The binder, an antibody Fv, covers a surface of strands and loops on its target, a cyclophilin-like domain-containing protein from Micrococcales. This surface is chemically mixed, with aromatic rings lying among acidic, basic and uncharged polar side chains.

Target sequence: MAPSPSTTPDSTATTPGTAVIVTIGSTTLRGQLWDNVAARDLATRLPLTATFRDYNAIEKTTHLELALTMEGMPVGDDPSPGEIGWYAPTSDLVLYYGDVGYWNGIARLGSFDSAGIELLAAGLRDVSVTIAPADG

Starting binder: VH: QVQLVQSGAEVKKPGASVKVSCKASGYSFTVQDMNWVRQAPGQGLEWMGDIRLATGEAQYDKKFQGRVTMTRDTSISTAYMELSRLRSDDTAVYYCARLGKGTRGQPPKMVWGQGTTVTVSS VL: DIQMTQSPSFLSASVGDRVTITCRASQGVGYRLAWYQQKPEKAPKRLIYAAKYLDSGVPSRFSGSGSGTEFTLTISSLQPEDFATYYCQQENYTEWTFGQGTKLEIK

Predicted structure:
């Protein structure tokens, strides 16, 4: 019996996928990318290091030159603090630490340890972030 | 809903300072940055800087560096912009502005104070 | 510093007309571009964010397009309440720059 394609009725599913290490400045945190189409695309690009910059005291973002695939993702979503997201309208990878609310164009990709919420909120406006596979 | 209420109009002489207040209500004061923008009579909008309300860290446009100070008092949900060594070309309406909070079905709106007119004349 | 240049600076039009205002950035801002409407003695009101997305309550006759360095605001059929000054604004992260404005007057 051939396995079914990796599509689900709910592409915002938070089914565990890829364990990651999220390093914010000098602090290393555990996280994960979920098993959805946009998150799987991001996983193929790890490890990723970039400067993330604050946007309106609710998130830190970095631009990716090559957009993540959004095929099968919902029109929008409502991310929680401690989640990793994608904002398609500006092609930004996002670490959420504030309460953003629902926006069209948000895809939820994964999460990081809740210690990261306060770290992002209290830290510098610009911060170096590395996201890497957790497997050693 | 978030509201921003600013202090009243001011008349100042050249060389003086002015401190404009911006009081926020409606939900948590420190969750967003506060921006300051001015508009001289008949002119366009000019960003002056912003302040991170949670930490008090501010950044200023280079045109105002050295003359502007942005502060806040979290106990009364109020942000302040102080401009020193005033000149006649500092005559303007001064606004505070911040992004509101989005909710399901209502994305965040940009909220502006009503403006504070500062007139600098001898 | 990123500089924003609007065109035209003044526009005279009639109710029902389609109008277009353009905004050029001195360097790329991606999609980090907003459009504001300001009426006399009022604070600016944001109409569009992220280049093309309408704020809630903004009529569908307003639309935005563009990315990078060139952006357009279009009003498909002018209404009497649309006569105002329009500003583009980039928000490269936390720094803001406004265009010089376009005053839209009734013919």
């Amino acid at each position: 019996m051939a396995p079914s394609p990796s599509t689900t009725p709910d592409s915002t599913a938070t089914t565990p996928g890829t364990a990651v290490i999220v390093t914010i400045g000098s602090t290393t945190l555990r996280g994960q990318l979920w098993d959805n189409v946009a998150a799987r695309d991001l996983a193929t690009r790890l490890p990723l290091t970039a400067t993330f910059r604050d946007y309106n005291a609710i998130e830190k973002t970095t631009h990716l030159e090559l957009a993540l695939t959004m095929e099968g993702m919902p029109v929008g979503d409502d991310p929680s603090p401690g989640e990793i997201g994608w904002y398609a309208p500006t092609s930004d990878l996002v670490l959420y630490y504030g309460d953003v609310g629902y926006w069209n164009g948000i895809a939820r990709l994964g999460s990081f340890d809740s210690a990261g919420i306060e770290l992002l909120a209290a830290g510098l406006r610009d911060v170096s972030v590395t996201i890497a596979p957790a497997d050693g | 809903q978030v509201q921003l209420v600013q202090s009243g109009a001011e008349v100042k002489k050249p060389g003086a300072s002015v401190k404009v207040s911006c009081k926020a209500s409606g939900y948590s004061f420190t969750v967003q940055d506060m921006n300051w923008v001015r508009q001289a009579p008949g002119q366009g909008l000019e960003w002056m800087g912003d302040i991170r309300l949670a930490t008090g860290e501010a950044q200023y446009d280079k045109k105002f560096q050295g003359r502007v100070t942005m502060t806040r008092d979290t106990s009364i949900s109020t942000a302040y912009m102080e401009l020193s060594r005033l000149r006649s070309d500092d005559t303007a309406v001064y606004y505070c502005a911040r992004l509101g909070k989005g909710t399901r079905g209502q994305p965040p709106k940009m909220v502006w104070g009503q403006g504070t007119t500062v007139t600098v004349s001898s | 510093d990123i500089q924003m240049t609007q065109s035209p600076s003044f526009l005279s039009a009639s109710v029902g007309d389609r109008v277009t205002i353009t905004c050029r950035a001195s360097q790329g801002v991606g999609y980090r571009l907003a459009w504001y409407q300001q009426k006399p003695e009022k604070a600016p009101k944001r109409l569009i964010y992220a280049a093309k997305y309408l704020d809630s309550g903004v009529p569908s006759r307003f639309s935005g397009s563009g990315s990078g360095t060139e952006f357009t605001l279009t009003i498909s059929s002018l209404q009497p309440e649309d006569f105002a000054t329009y500003y583009c604004q980039q928000e490269n992260y936390t720094e803001w720059t406004f265009g010089q404005g376009t005053k839209l007057e009734i013919k």

Residues are numbered sequentially along each chain, not by an antibody convention. Every structure and binding outcome here comes from computation rather than measurement. Each variant makes one swap in the reference, the best design so far, and is compared with it. The starting binder is the first reference.

## Heavy-chain Arg104→Phe

Heavy-chain Arg104→Phe, in CDR-H3, is predicted to be a wash. The arginine rests against target Tyr102, whereas the phenylalanine only grazes it, and heavy-chain Pro107 loses its contact with target Trp103. Neither contact seems to contribute much, and placing one aromatic ring near another does not guarantee that they stack. Arg104 stays.

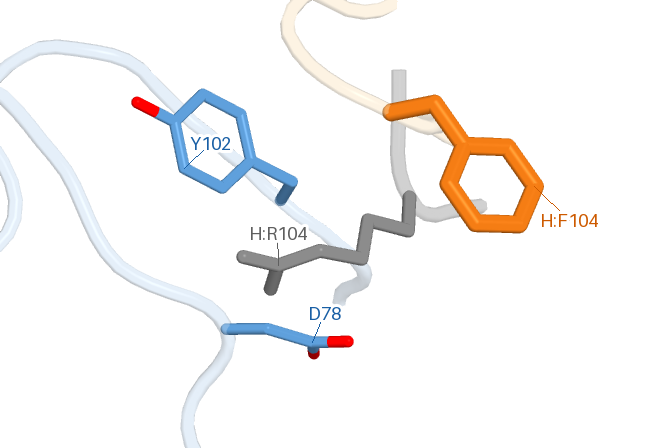
Heavy-chain Arg104→Phe, with the old side chain in gray, the new one in orange, and target Asp78 and Tyr102 in blue. These views use one predicted model apiece and draw its polar contacts as dashes; some don't hold up in repeat predictions, and the text doesn't count them.

## Heavy-chain Leu99→Asp

As a result of heavy-chain Leu99→Asp, predicted affinity toward the target falls. This CDR-H3 leucine lies against target Asn56. The aspartate variant cannot be placed reliably, so its contacts are unknown. A plausible reason for the loss is that a short, charged side chain fills the space less well and is costly to strip of water. Leu99 is kept.

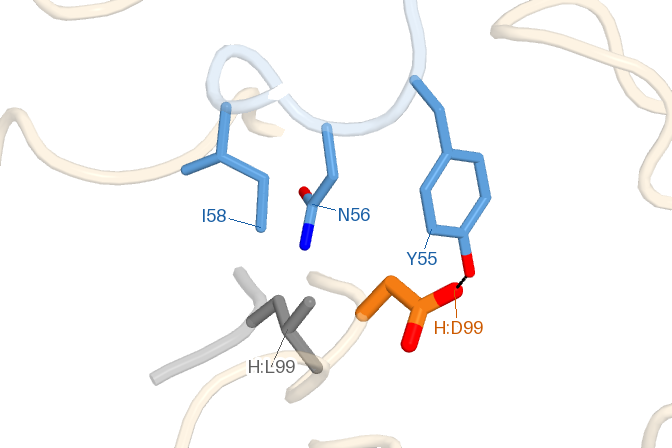
Heavy-chain Leu99→Asp with target Tyr55, Asn56 and Ile58.

## Light-chain Glu91→Ile

Light-chain Glu91→Ile: a worse binder, by prediction. In the reference, this CDR-L3 glutamate forms a hydrogen bond with target Tyr55. An isoleucine side chain cannot make that bond, which may contribute to the decline, though the variant has no dependable modelled arrangement to inspect. The swap is dropped.

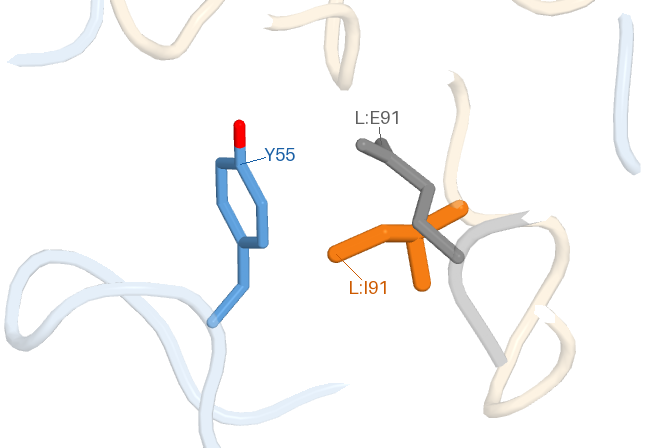
Light-chain Glu91→Ile with target Tyr55.

## Heavy-chain Thr103→Val

The heavy-chain Thr103→Val variant shows essentially unchanged binding in the model. The swap trades a hydroxyl for a methyl group in CDR-H3, and both residues only brush target Tyr102. Elsewhere, heavy-chain Pro107 comes away from target Trp103, and light-chain Glu91 loses its hydrogen bond to target Tyr55. That bond disappears here without evident cost, so its loss alone may not explain the previous result. Thr103 stays.

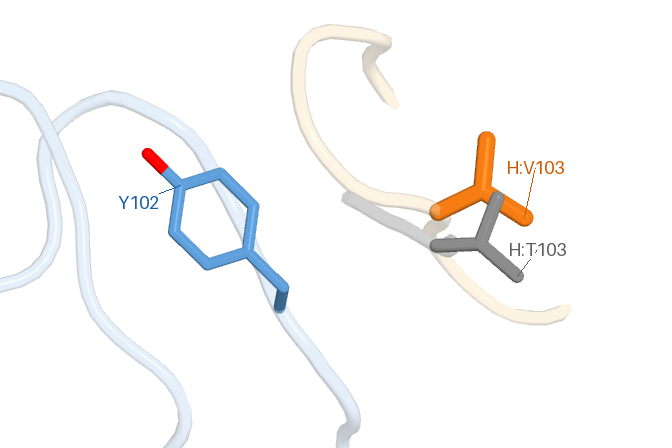
Heavy-chain Thr103→Val with target Tyr102, the old binder overlaid on the new pose.

## Heavy-chain Asp33→Ala

With heavy-chain Asp33→Ala, the binder is predicted to bind the target far more tightly. The CDR-H1 aspartate holds a negative charge close to another, that of target Asp54. Alanine instead nestles against target Asn56 and hydrogen-bonds to it through the backbone. Heavy-chain Arg52 also gains a hydrogen bond to target Tyr97 and heavy-chain Lys101 meets target Gly101, while heavy-chain Pro107 leaves target Trp103.

Removing the repulsion probably lets the loop settle close enough for its backbone to engage. A side chain with no polar group can thus make polar contacts possible. This variant becomes the reference.

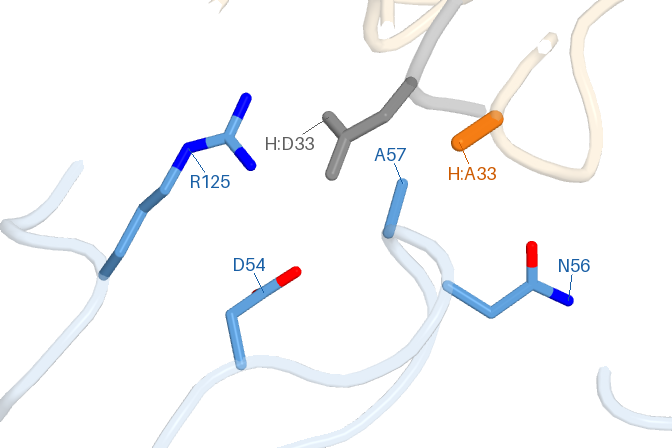
Heavy-chain Asp33→Ala with target Asp54, Asn56, Ala57 and Arg125.

## Light-chain Glu91→Phe

With light-chain Glu91→Phe in place, the binder is expected to underperform the reference. The glutamate now both leans on target Tyr55 and hydrogen-bonds to it, and phenylalanine preserves only the packing. Since a branched and an aromatic hydrophobic residue both do worse, the site seems to prefer a polar group. Glu91 is retained.

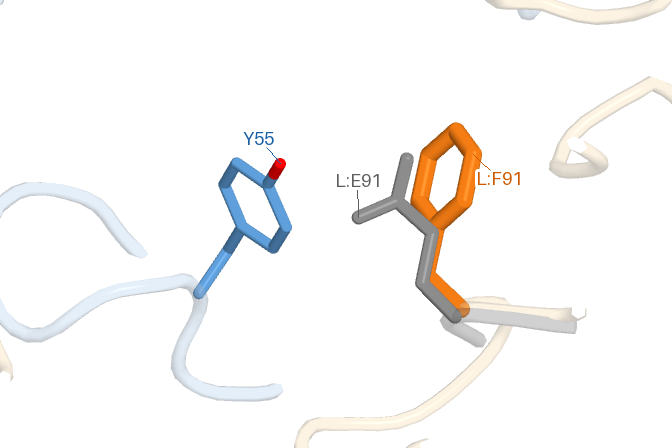
Light-chain Glu91→Phe with target Tyr55.

## Heavy-chain Arg52→Tyr

Heavy-chain Arg52→Tyr is predicted to be a major setback. From CDR-H2, the arginine forms a salt bridge with target Asp54, lies against target Ala57, and hydrogen-bonds to target Tyr97 and the backbone of target Ala121. These interactions apparently outweigh its closeness to the target's positive Lys60 and Arg125.

How the tyrosine variant sits is uncertain, but a neutral ring cannot supply the salt bridge and probably cannot reproduce arginine's spread of hydrogen bonds. Arg52 stays.

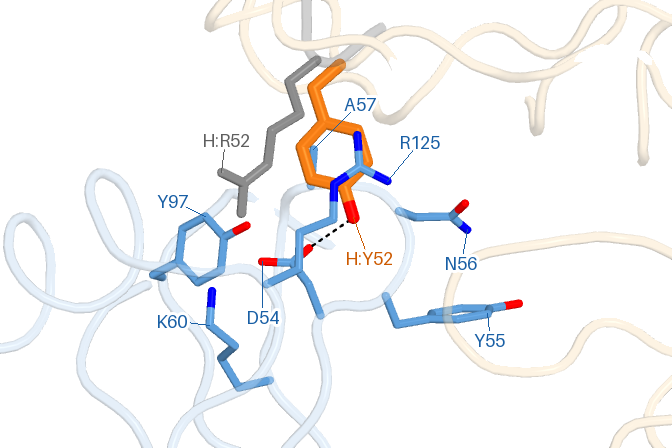
Heavy-chain Arg52→Tyr with target residues including Asp54, Ala57, Lys60, Tyr97 and Arg125.

## Light-chain Arg32→Lys

As a result of light-chain Arg32→Lys, computed affinity is neither clearly gained nor lost. At this CDR-L1 position, lysine reproduces arginine's contacts with the target: the salt bridge to Asp92, the hydrogen bond to Thr61 and the packing against Thr90. Light-chain Thr94 loses touch with target Asp54, with no apparent penalty. Either long, positive side chain seems to serve, and the reference keeps Arg32.

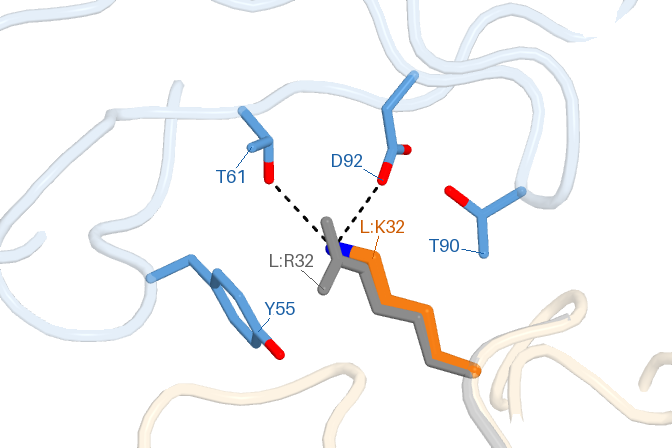
Light-chain Arg32→Lys with target Tyr55, Thr61, Thr90 and Asp92.

## Heavy-chain Arg104→Lys

Heavy-chain Arg104→Lys: no real change in predicted binding. Lysine lies against target Tyr102 as arginine does, although packing lapses between light-chain Glu91 and target Tyr55 and between light-chain Thr94 and target Asp54. With phenylalanine also tolerated, the position appears to have no particular need for charge. The swap is not carried forward.

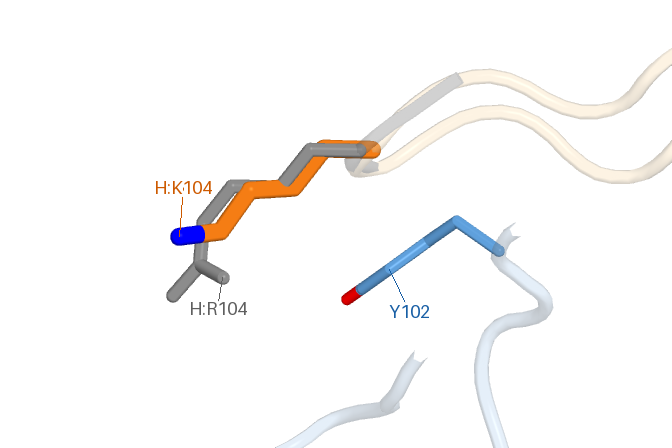
Heavy-chain Arg104→Lys with target Tyr102.

## Heavy-chain Gly102→Lys

The heavy-chain Gly102→Lys variant shows poorer modelled binding. The CDR-H3 glycine hardly reaches target Tyr102, whereas lysine forms salt bridges with target Asp78 and Asp99 and presses against target Asp99 and Gly101. Other binder residues gain packing against target Pro89, Trp103 and Arg125.

However, heavy-chain Lys101 gives up its own salt bridge to target Asp99, and heavy-chain Gln32 loses its hydrogen bond and packing with target Asn56. The new lysine may compete with its neighbour, or the loop may need glycine's flexibility. New contacts have to be weighed against what they displace. Gly102 stays.

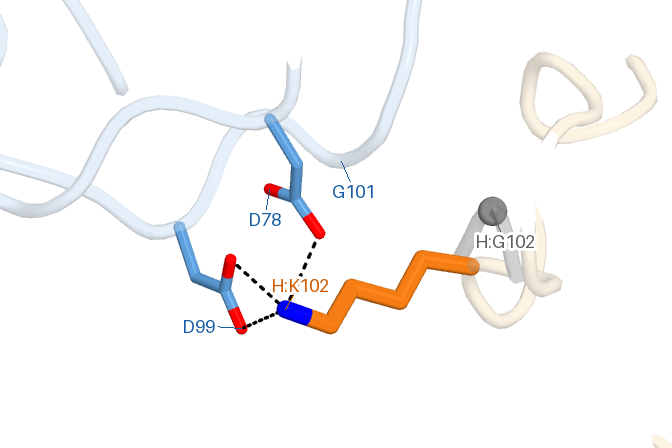
Heavy-chain Gly102→Lys with target Asp78, Asp99 and Gly101, the old binder overlaid on the new pose.

## Heavy-chain Thr103→Ile

With heavy-chain Thr103→Ile, the binder is expected to hold the target about as tightly as before. Like threonine and valine, isoleucine only skims target Tyr102, so extra hydrophobic bulk presumably has little to bury itself against. Heavy-chain Glu57 and Leu99 gain packing against target Arg125 and Asn56, respectively, while heavy-chain Gln32 loses its hydrogen bond to that asparagine. The reference stands.

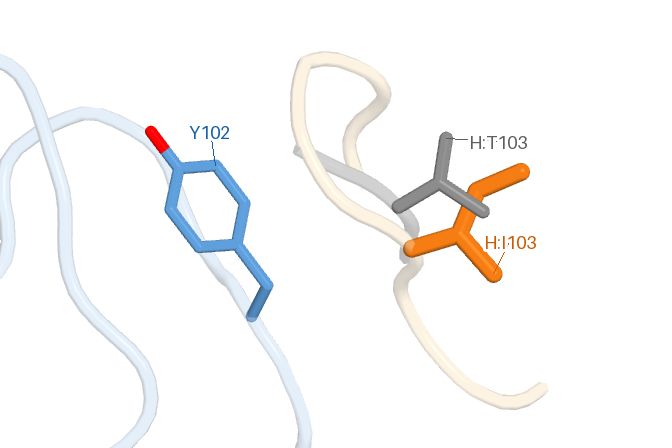
Heavy-chain Thr103→Ile with target Tyr102.

## Light-chain Asn92→Tyr

With light-chain Asn92→Tyr in place, the binder is predicted to outbind the reference by a wide margin. The CDR-L3 asparagine has no consistent partner on the target. Tyrosine reaches target Arg53 and His63, packs against both and hydrogen-bonds to the arginine. Heavy-chain Leu99 also picks up contact with target Asn56, while light-chain Arg32 loses its hydrogen bond to target Thr61.

Tyrosine probably suits this patch because its ring offers a broad face to flat side chains while its hydroxyl remains free to bond. This variant becomes the reference.

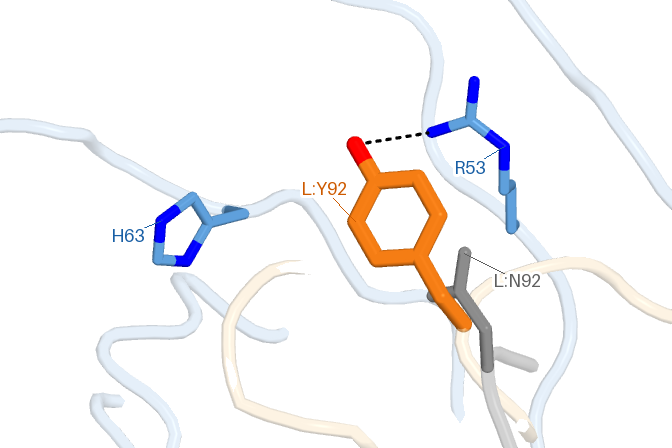
Light-chain Asn92→Tyr with target Arg53 and His63.

## Light-chain Tyr49→Arg

Light-chain Tyr49→Arg is, by prediction, a severe setback. This framework tyrosine makes only glancing contact with target Tyr87. Arginine forms a hydrogen bond to that residue, and light-chain Thr94 parts from target Asp54. These contacts do not explain so large a loss. The tyrosine might support the neighbouring loops, but that is conjecture. Tyr49 is kept.

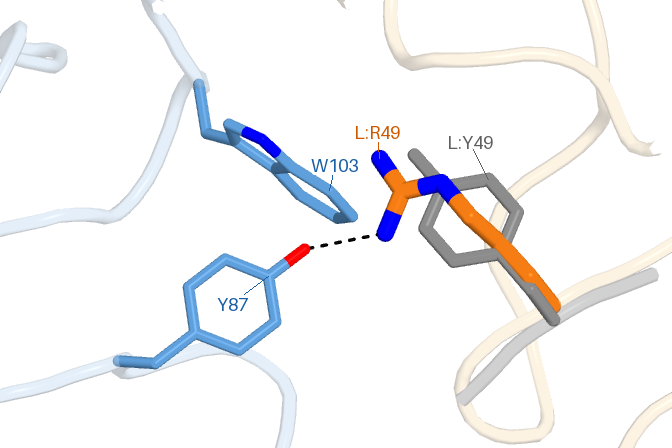
Light-chain Tyr49→Arg with target Tyr87 and Trp103.

## Heavy-chain Gln32→Gly

As a result of heavy-chain Gln32→Gly, the binder gains predicted affinity. The CDR-H1 glutamine rests on target Asn56, whereas glycine makes only faint contact with target Asn56, Ala57 and Ile58. Light-chain Thr94 again loses its contact with target Asp54. The contacts alone do not account for the gain, though a smaller, more flexible residue may help neighbouring heavy-chain Ala33 fit against the target. The swap is carried forward.

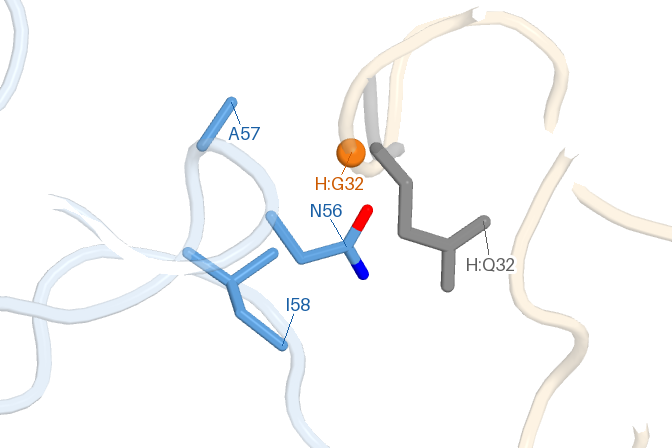
Heavy-chain Gln32→Gly with target Asn56, Ala57 and Ile58.

## What the target asks of a binder

The best design combines heavy-chain Gln32→Gly/Asp33→Ala with light-chain Asn92→Tyr, and is predicted to bind far better than the starting binder.

Final binder: VH: QVQLVQSGAEVKKPGASVKVSCKASGYSFTVGAMNWVRQAPGQGLEWMGDIRLATGEAQYDKKFQGRVTMTRDTSISTAYMELSRLRSDDTAVYYCARLGKGTRGQPPKMVWGQGTTVTVSS VL: DIQMTQSPSFLSASVGDRVTITCRASQGVGYRLAWYQQKPEKAPKRLIYAAKYLDSGVPSRFSGSGSGTEFTLTISSLQPEDFATYYCQQEYYTEWTFGQGTKLEIK

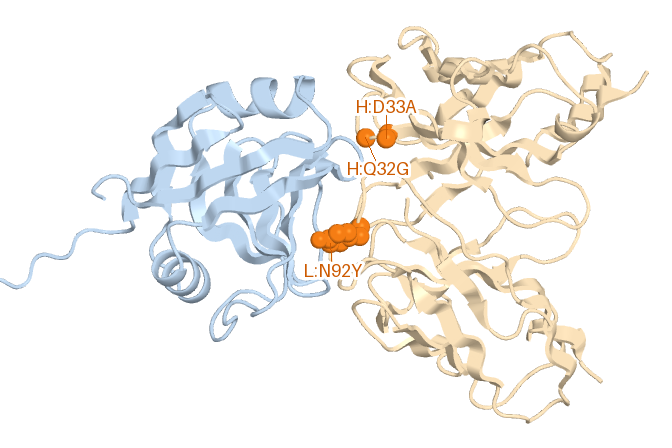
The whole final complex, with the target in pale blue, the binder in pale orange and the side chains that differ from the start as orange spheres.

Around target Asp54 and Asn56, the predictions favor small, uncharged residues at heavy-chain positions 32 and 33, arginine at heavy-chain 52 to pair with the aspartate, and a nonpolar leucine at heavy-chain 99. On the light chain, they favor tyrosine at 92 against target Arg53, glutamate at 91 beside target Tyr55, and arginine or lysine at 32 opposite target Asp92.

The final model also has salt bridges from heavy-chain Asp50 and Glu57 to target Arg125 and from heavy-chain Lys101 to target Asp99, though no variant alters those positions. Heavy-chain positions 103 and 104 tolerate the swaps tried but gain nothing from them.

The predictions argue against a negative charge at heavy-chain 33 or 99, tyrosine in place of heavy-chain Arg52, and hydrophobic residues at light-chain 91. They also disfavor replacing heavy-chain Gly102 or light-chain Tyr49 with a long, positive side chain, even when it makes new contacts with the target.